Editing an antibody against an SXP/RAL-2 family protein

The target is the SXP/RAL-2 family protein Ani s 5-like cation-binding domain-containing protein from Obtectomera, possibly a single domain of it: MDSMDDIFKNLEKQGKTDVENLVQWMKDSKLIDTSKEQESKARKMFRDVQDVQRVELQKFKEIIEKLAAEQKKTVDQLTKQLAAEGPKFVNAAMAGINAFTDALKGK

The starting antibody Fv, with its heavy chain (HC) and light chain (LC) each numbered sequentially: VH: QVQLVQSGAEVKKPGASVKVSCKGSGYTFTRYDMHWVRQAPGQRLEWIGEIITRSGNTRYNQKFKGRVTLTVDISASTAYMELSSLRSEDTAVYYCARSPITRPQFDIWGQGTLVTVSS VL: DVVMTQSPLSLPVTPGEPASISCRSSQSLDDPKLYAELNWYLQKPGQSPQLLIYGRSKRASGVPDRFSGSGSGTDFTLKISRVEAEDVGVYYCMQDTVYTVTFGQGTKVEIK

Predicted starting complex, target first:
């Protein structure tokens, strides 16, 4: 099983470390629930990143640390959740490289 | 040129509903969220709610809970606000305003839509 | 909800003079759990609001450097170092937290 760091580096090589994809990974991994307040909070946690299209691994780790503290969980618990969902998340992105984008552009 | 263009003025009776549209152009619609804000005559700006354009998730000002529904049609680059059970105090100019996904900066606003509720 | 209170509500000015607008929040916006934002908008007569300041002190694109924002905790200030005729309108402060967005009452700036 790849570590969270390894999966992130794979996403980074593919240009998929934008805030929207990272929030989706957090949602798919159940780090945040489906409540509207939690999604709003997750997006606001990235408010100080320099490039919302390319988040750095260290910044993502800082966000995971803050989330773990808020949830009274360990960082290890959250990174294991991300790692468990990571291969599926990456594979879906590879398999449907333009499928999601085509649906958004579907005009 | 980035812009938001709203539907035209509406006159409604109490108890009716209104649906205002807001079409975005000149930018990637799903890279920004949409907010709705109203301004009654002589009153302050009042936030109605937010819709995350990528997911359709919403959060609402509790004052409007149960009466407002925000939706988007991504393929048309259009956001909608529907307000039901209208009252005379809902008479206002209704604005859409876009925001970057991580910092609420209403950097582009629609032209506003006057909704008048009178018996 | 966080209540935003502006002062003054009406501000007659002479062009070339400085102006200062105060905004107070009912809760500290420094609480990290809120993920709070503090912005300023100008609504010129007959127009939609336009963003002036975000992140308490950052000027939006195209906003002249005579506008500055500052503050922390519950107290925030918008300053105009030298008011120009085109600066007339109503100025609003705004807060955004993970829960809600609220605006101040507005400060009407007009030429006396």
């Amino acid at each position: 099983m790849d570590s969270m760091d390894d999966i992130f580096k794979n996403l980074e090589k593919q240009g998929k470390t934008d805030v929207e994809n990272l929030v989706q990974w957090m949602k798919d991994s159940k780090l945040i629930d489906t409540s509207k307040e939690q999604e709003s909070k997750a997006r606001k946690m990235f408010r100080d990143v320099q490039d919302v299209q390319r988040v750095e691994l260290q910044k993502f780790k800082e966000i995971i640390e803050k989330l773990a503290a808020e949830q009274k969980k360990t960082v290890d618990q959250l990174t294991k959740q991300l790692a468990a969902e990571g291969p599926k998340f990456v594979n879906a992105a590879m398999a449907g490289i333009n499928a999601f984008t085509d649906a958004l552009k579907g005009k | 040129q980035v812009q938001l263009v709203q539907s035209g003025a509406e006159v409604k009776k109490p108890g009716a509903s209104v649906k205002v549209s807001c079409k975005g152009s000149g930018y990637t619609f799903t890279r920004y969220d949409m907010h709705w804000v109203r301004q009654a005559p002589g009153q302050r700006l009042e936030w109605i709610g937010e819709i995350i354009t990528r997911s359709g998730n919403t959060r609402y000002n509790q004052k409007f809970k149960g009466r407002v529904t925000l939706t988007v049609d991504i393929s048309a680059s259009t956001a909608y606000m529907e307000l039901s059970s209208l009252r005379s105090e809902d008479t206002a100019v209704y604005y859409c305003a876009r925001s970057p996904i991580t910092r609420p900066q209403f950097d582009i606003w629609g032209q506003g839509t006057l909704v008048t509720v009178s018996s | 909800d966080v209540v935003m209170t502006q002062s003054p509500l009406s501000l007659p000015v002479t062009p070339g003079e400085p102006a200062s607008i105060s905004c107070r929040s009912s809760q500290s916006l420094d609480d990290p759990k809120l993920y709070a934002e503090l912005n300023w908008y100008l609504q010129k007569p007959g127009q939609s609001p336009q963003l002036l300041i975000y992140g308490r002190s950052k000027r939006a694109s195209g906003v002249p450097d005579r506008f500055s924002g500052s503050g922390s905790g519950t107290d925030f200030t918008l300053k105009i170092s030298r008011v120009e005729a085109e600066d007339v309108g109503v100025y609003y402060c705004m807060q955004d937290t993970v829960y809600t967005v609220t605006f101040g009452q507005g400060t009407k700036v007009e030429i006396k």

Every structure and outcome here is a computed view of the interface, and none is a laboratory measurement.

1. What does HC Arg31Ser/HC Thr58Asn/LC Asp96Thr do to the starting design? Prediction: binding is essentially unchanged, and the start remains the working design. In CDR-H1, Ser31 hydrogen bonds to target Gln53, where arginine packed. In CDR-H2, Asn58 keeps the hydrogen bond to target Lys36 and adds a backbone one. In CDR-L3, Thr96 gives up the salt bridge to target Lys44. These changes may offset one another.

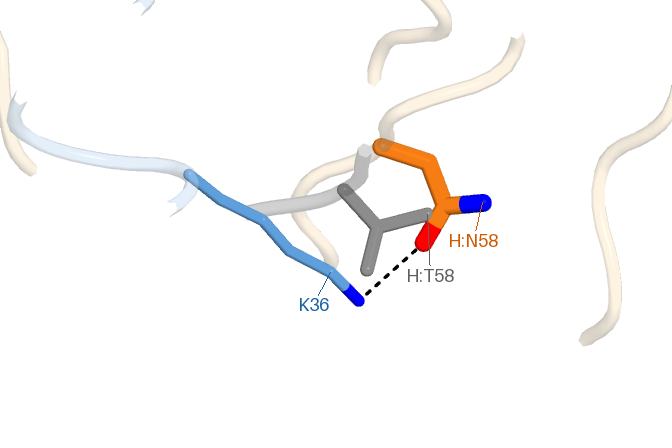
HC Thr58Asn beside target Lys36, with the old side chain gray, the new one orange and the target blue. Dashes in these pictures mark polar contacts in a single prediction; a bond that most other predictions lack is treated as absent in the text.

2. How does HC Thr30Lys/HC Arg54Gly/LC Thr100Ser compare? Prediction: the candidate ranks about level with the working design and is set aside. Glycine strips CDR-H2 of the arginine's packing and salt bridge with target Glu20, plus its hydrogen bond to Asn21. HC position 30 and LC position 100 make no lasting contact before or after. The contacts do not explain why the loss is tolerated.

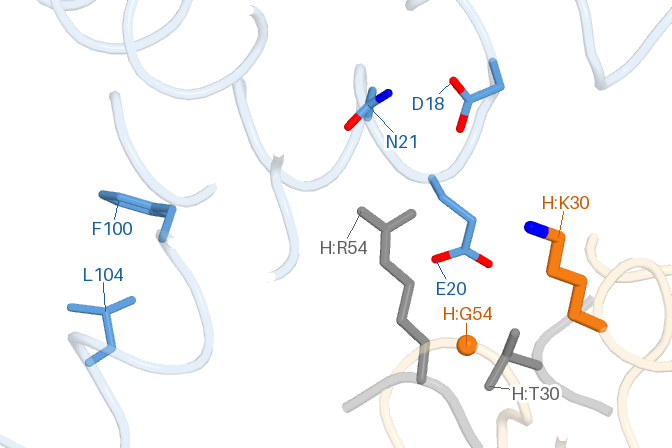
HC Arg54Gly and HC Thr30Lys with target Asp18, Glu20, Asn21, Phe100 and Leu104.

3. What happens with LC Thr97Tyr, in CDR-L3? Prediction: there is no appreciable change, so threonine stays. Either side chain only grazes target Lys44, suggesting that the ring finds little to rest against. Nearby, LC Val98 stops packing against target Lys41 and Lys44, while HC Ile101 gains a backbone hydrogen bond to target Arg43.

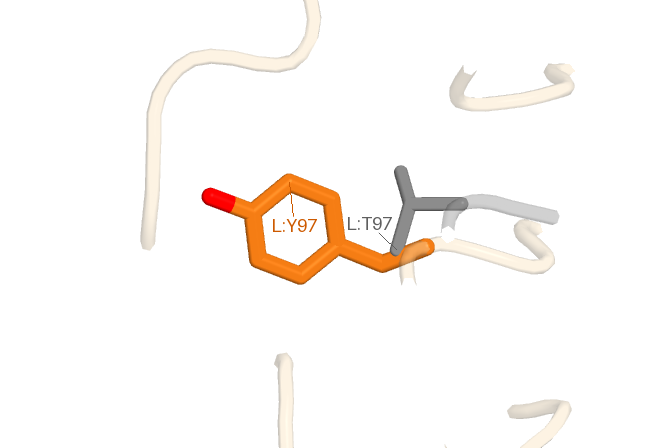
LC Thr97Tyr, with no target residue near enough to draw.

4. What about HC Ser55Asn, in CDR-H2? Prediction: binding is improved, and the edit joins the working design. Serine hardly reaches target Glu39, whereas asparagine hydrogen bonds to it. The longer side chain probably brings a donor within range of the carboxylate, and since the edit comes alone, the gain can be assigned to it.

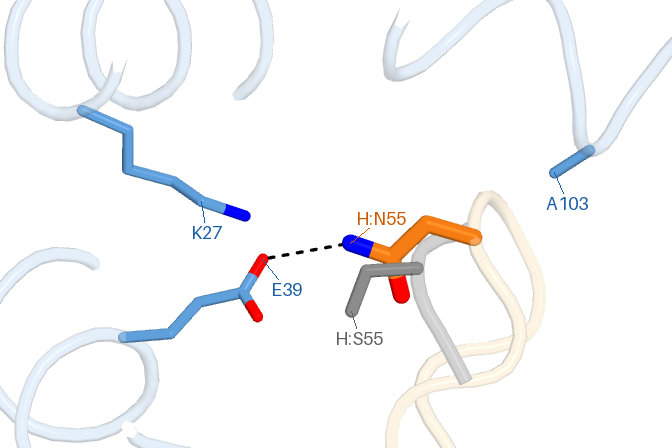
HC Ser55Asn with target Lys27, Glu39 and Ala103.

5. How does LC Tyr35Ile fare in CDR-L1? Prediction: binding is weaker, and tyrosine is retained. Tyrosine lies against target Lys41, Lys44 and Met45, hydrogen bonds to Glu70 and makes a backbone hydrogen bond to Arg47. Isoleucine keeps only the lysine packing. This site seems to suit a broad ring with a polar tip, neither of which isoleucine offers.

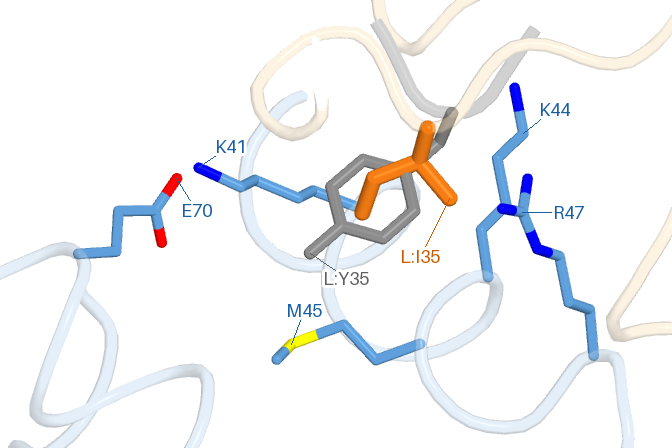
LC Tyr35Ile among target Lys41, Lys44, Met45, Arg47 and Glu70.

6. What does HC Arg54Gly do on its own? Prediction: the candidate ranks lower and is dropped. In the current working design, the arginine forms salt bridges with target Asp18 and Glu20 and packs against Glu20 and Phe100. Glycine loses all of this, which plausibly accounts for the decline. Candidate 2 tolerates the same edit with different companions and without HC Asn55, so the arginine's value appears to depend on context.

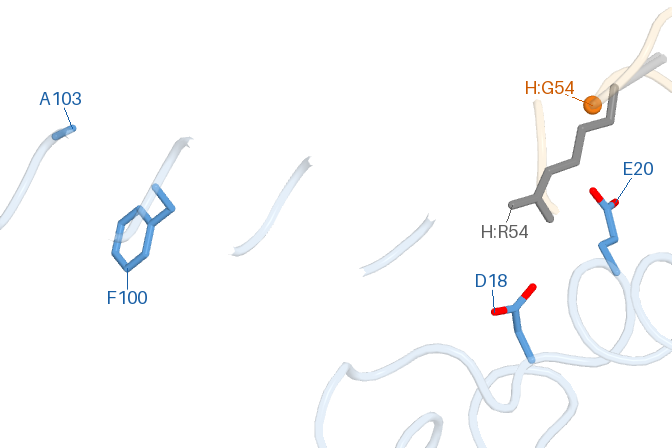
HC Arg54Gly with target Asp18, Glu20, Phe100 and Ala103.

7. Where does HC Arg59Lys rank? Prediction: about level, leaving the working design as it is. This CDR-H2 arginine only brushes target Ser40, and lysine brushes Ser40 and Lys36. Keeping the positive charge at such a lightly engaged position probably alters little.

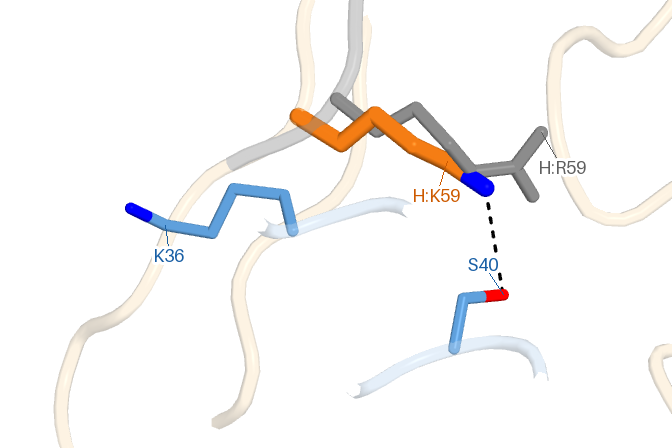
HC Arg59Lys near target Lys36 and Ser40.

8. What follows from HC Asp33Leu/HC Ile52Tyr? Prediction: a gain in binding, and both edits are carried forward. In CDR-H1, Leu33 gives up the salt bridge to target Arg43 but removes a negative charge from beside target Glu20. HC Glu50 now pairs with Arg43 instead. In CDR-H2, Tyr52 packs against target Glu39 and Arg43 as isoleucine did, perhaps covering more of their side chains. This candidate alone cannot separate the two edits.

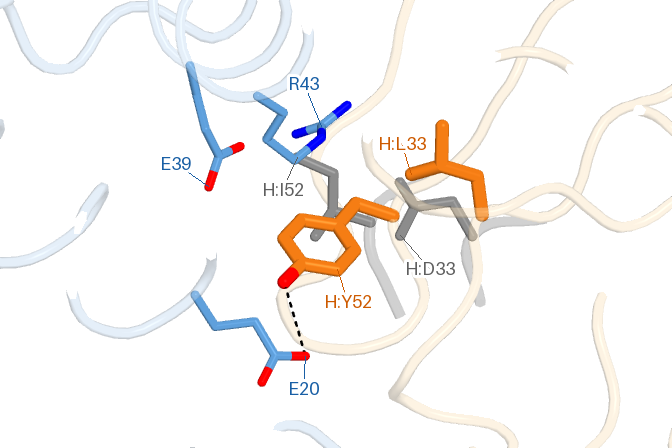
HC Ile52Tyr and HC Asp33Leu with target Glu20, Glu39 and Arg43.

9. What is the effect of HC Arg59Glu/HC Thr102Phe? Prediction: a large loss, and neither edit is kept. Beforehand, Arg59 sits near the like charge of target Lys44, and Thr102 in CDR-H3 nestles among target Val19, Arg43, Phe46 and Arg47. The edited antibody cannot be placed reliably, so its contacts are unknown. Phenylalanine may overcrowd the threonine's site, but the charge reversal could also contribute.

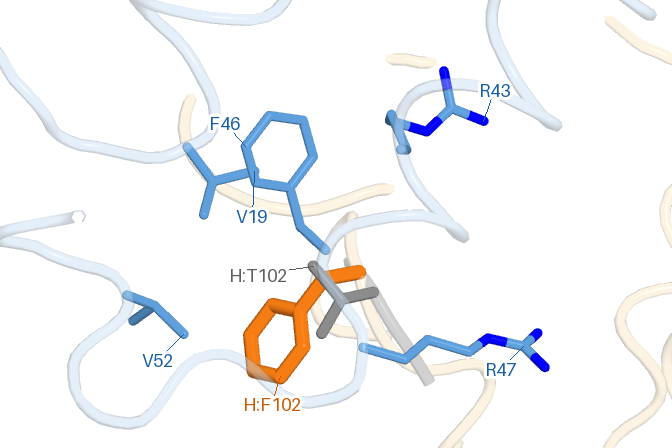
HC Thr102Phe with target Val19, Arg43, Phe46, Arg47 and Val52.

10. How does HC Thr30Lys/HC Leu33Asp/LC Lys33Asp fare? Prediction: binding is stronger, and this becomes the working design. Restoring HC Asp33 brings back its salt bridge to target Arg43, in place of HC Glu50's, along with its closeness to target Glu20. HC Lys30 only skims Glu20, as threonine did, and LC position 33 in CDR-L1 has no stable contact either way. Elsewhere, HC Arg54 regains a salt bridge to target Asp18, while LC Val98 and Tyr99 pick up packing against target Ser40 and Glu37, respectively. No single edit can take the credit, though the leucine is evidently dispensable.

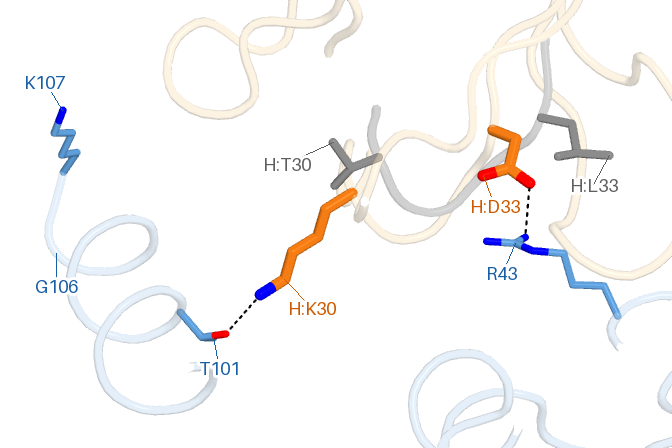
HC Leu33Asp and HC Thr30Lys with target Arg43, Thr101, Gly106 and Lys107.

11. What happens when HC Tyr52Ile restores the original residue? Prediction: binding is greatly reduced, so tyrosine stays. Both residues pack against target Glu39 and Arg43, so their partners do not explain the size of the drop. Farther off, LC Val98 leaves target Ser40 and LC Asp33 approaches the like-charged target Glu70. The ring may help set how the whole antibody sits.

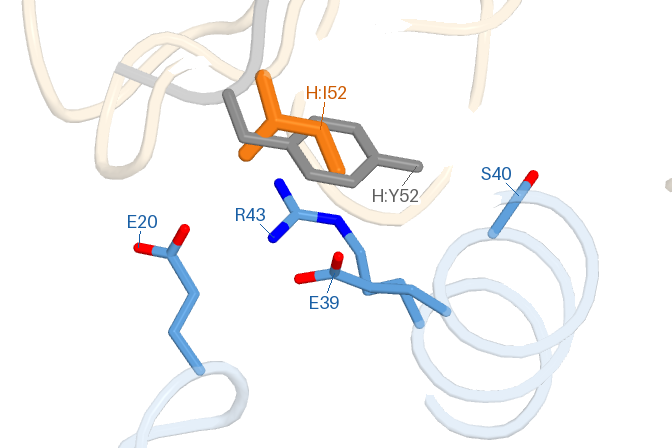
HC Tyr52Ile with target Glu20, Glu39, Ser40 and Arg43.

12. How does HC Arg31Thr/HC Asn55Arg/LC Ala36Glu compare? Prediction: it ranks far lower and is discarded. Thr31 preserves the packing against target Gln53, but Arg55 trades the hydrogen bond to target Glu39 for packing against Glu20. In CDR-L1, both position 36 and neighboring Tyr35 lose their backbone hydrogen bonds to target Arg47. Disruption in either loop could be responsible.

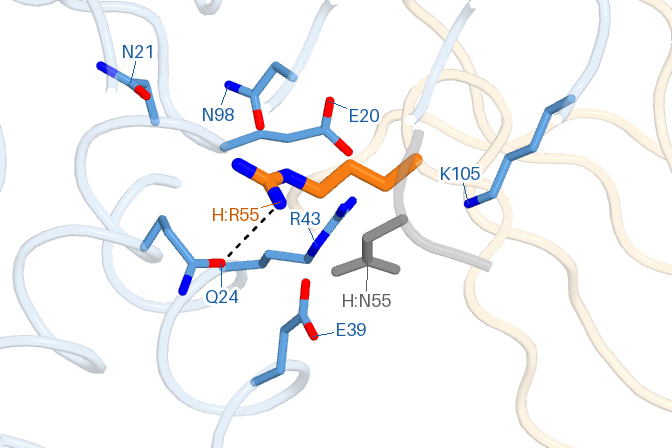
HC Asn55Arg with nearby target residues including Glu20, Glu39 and Arg43.

13. What does HC Asn57His/HC Thr102Asp/LC Tyr99His do? Prediction: binding is much weaker, and the working design stands. In CDR-H2, His57 keeps the hydrogen bond to target Glu39 and adds packing, while His99 in CDR-L3 largely lets go of target Glu37. Asp102 gains a salt bridge to target Arg43 but no longer packs against Val19, Phe46 or Arg47. Salt bridges from HC Arg54 to target Glu20 and from HC Arg103 to target Asp48 also disappear. A charge may suit the partly nonpolar site at 102 poorly, though that edit is not isolated.

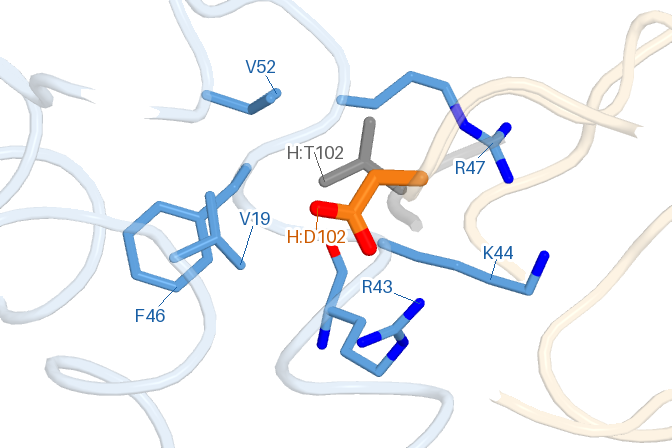
HC Thr102Asp among target Val19, Arg43, Lys44, Phe46, Arg47 and Val52.

14. What comes of HC Asn55Asp/HC Ile101Arg/LC Thr97Ile? Prediction: a steep loss, with nothing carried forward. No dependable arrangement of the complex emerges, leaving only the old contacts as clues. Aspartate would put a negative charge where Asn55 hydrogen bonds to target Glu39. In CDR-H3, arginine replaces an isoleucine that packs against target Val19 and Glu20 and makes a backbone hydrogen bond to Arg43, so it risks crowding and repulsion. LC Thr97 has only glancing contact with target Ser40 and Lys44.

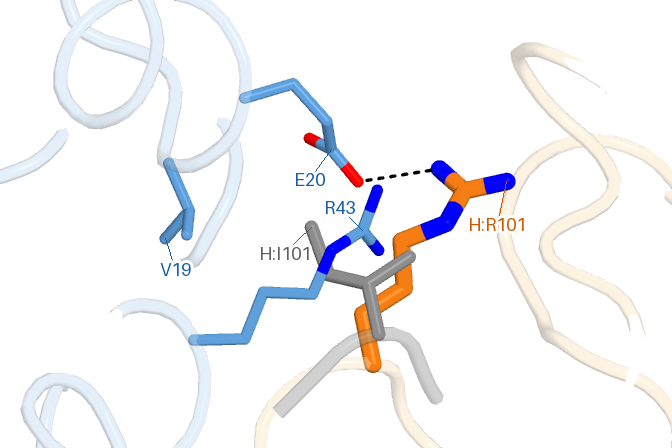
HC Ile101Arg with target Val19, Glu20 and Arg43.

15. What about HC Asn55Tyr alone? Prediction: binding is reduced, and asparagine remains. Tyrosine rests against target Glu20 and forfeits the hydrogen bond to Glu39, as arginine does in candidate 12. Together with the serine result, this suggests that the position needs a donor of suitable length to meet Glu39.

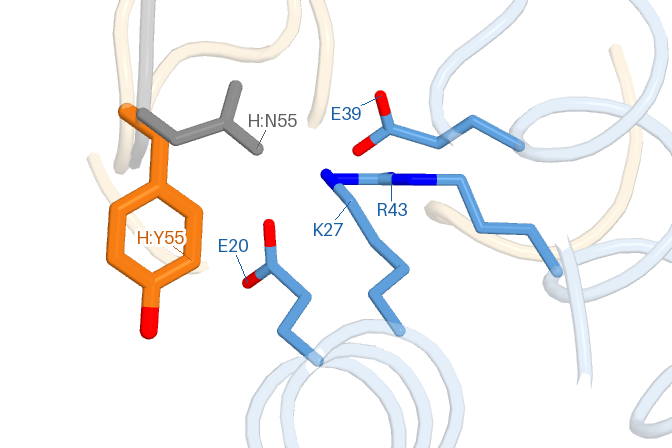
HC Asn55Tyr with target Glu20, Lys27, Glu39 and Arg43.

16. Where does HC Tyr52Val rank? Prediction: far below the working design, so it is not adopted. Valine still packs against target Arg43 but no longer against Glu39, and LC Val98 again loses target Ser40. As with isoleucine, a smaller branched side chain seems unable to stand in for the ring.

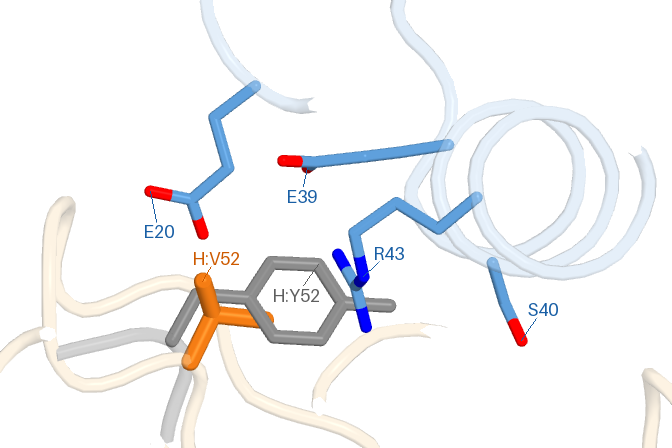
HC Tyr52Val with target Glu20, Glu39, Ser40 and Arg43.

17. How does HC Arg54Lys/HC Ile101Asp/LC Tyr99Lys fare? Prediction: binding is sharply reduced, and the edits are left out. The modelled placement is too uncertain to read new contacts from. At stake are Arg54's salt bridges to target Asp18 and Glu20, Ile101's packing against target Val19 and Glu20, and Tyr99's packing against target Glu37. An aspartate beside nonpolar Val19 and acidic Glu20 is a plausible liability, but the other edits may share the blame.

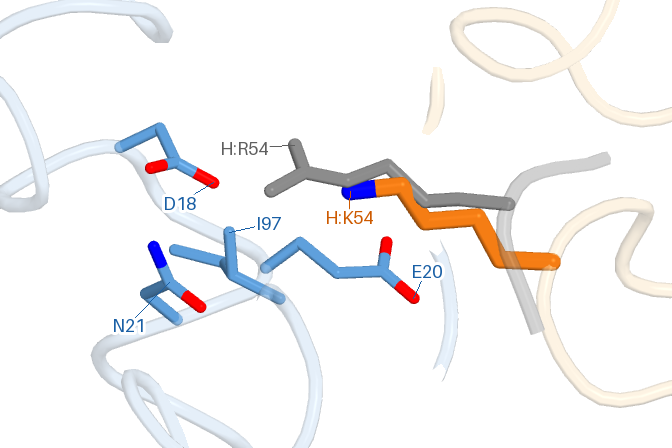
HC Arg54Lys with target Asp18, Glu20, Asn21 and Ile97.

The best design overall is candidate 10: VH: QVQLVQSGAEVKKPGASVKVSCKGSGYTFKRYDMHWVRQAPGQRLEWIGEIYTRNGNTRYNQKFKGRVTLTVDISASTAYMELSSLRSEDTAVYYCARSPITRPQFDIWGQGTLVTVSS VL: DVVMTQSPLSLPVTPGEPASISCRSSQSLDDPDLYAELNWYLQKPGQSPQLLIYGRSKRASGVPDRFSGSGSGTDFTLKISRVEAEDVGVYYCMQDTVYTVTFGQGTKVEIK

It differs from the start by HC Thr30Lys/HC Ile52Tyr/HC Ser55Asn/LC Lys33Asp. It ranks far higher than the starting design, and its interface is predicted with confidence.

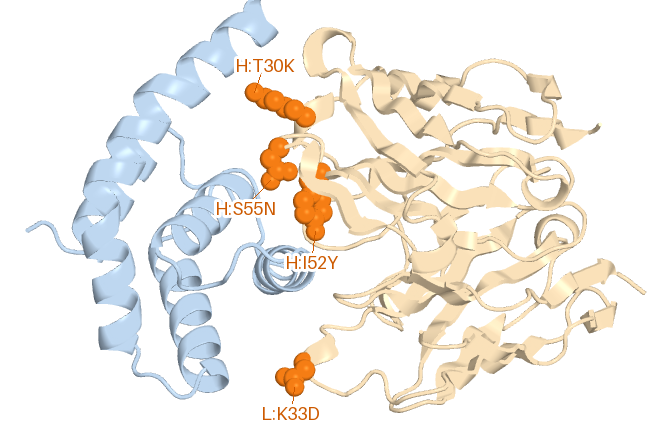
The whole final complex, with the target pale blue, the antibody pale orange and side chains that differ from the start as orange spheres.

Against this target, the predictions most clearly favor tyrosine at HC 52 lying against target Glu39 and Arg43, asparagine at HC 55 hydrogen bonding to Glu39, and tyrosine at LC 35 spanning target Lys41, Lys44, Met45 and Glu70. Single edits support each of these. Arginine at HC 54, facing target Asp18 and Glu20, is also favored, though that depends on context.

With less certainty, since the evidence comes from combined edits, the predictions favor nonpolar Ile101 and compact, uncharged Thr102 on the HC near target Val19, and a small Ala36 on the LC with its backbone bond to target Arg47. The modelled interface also pairs HC Asp33, HC Arg103, LC Glu37 and LC Asp96 with target Arg43, Asp48, Arg47 and Lys44, respectively, although each aspartate is replaced in one candidate without a net predicted loss.

The predictions argue against smaller branched residues at HC 52 or LC 35 and bulky ones at HC 55. They also suggest avoiding a charge at HC 55, 101 or 102, or a large ring at HC 102, since every candidate carrying one ranks far lower.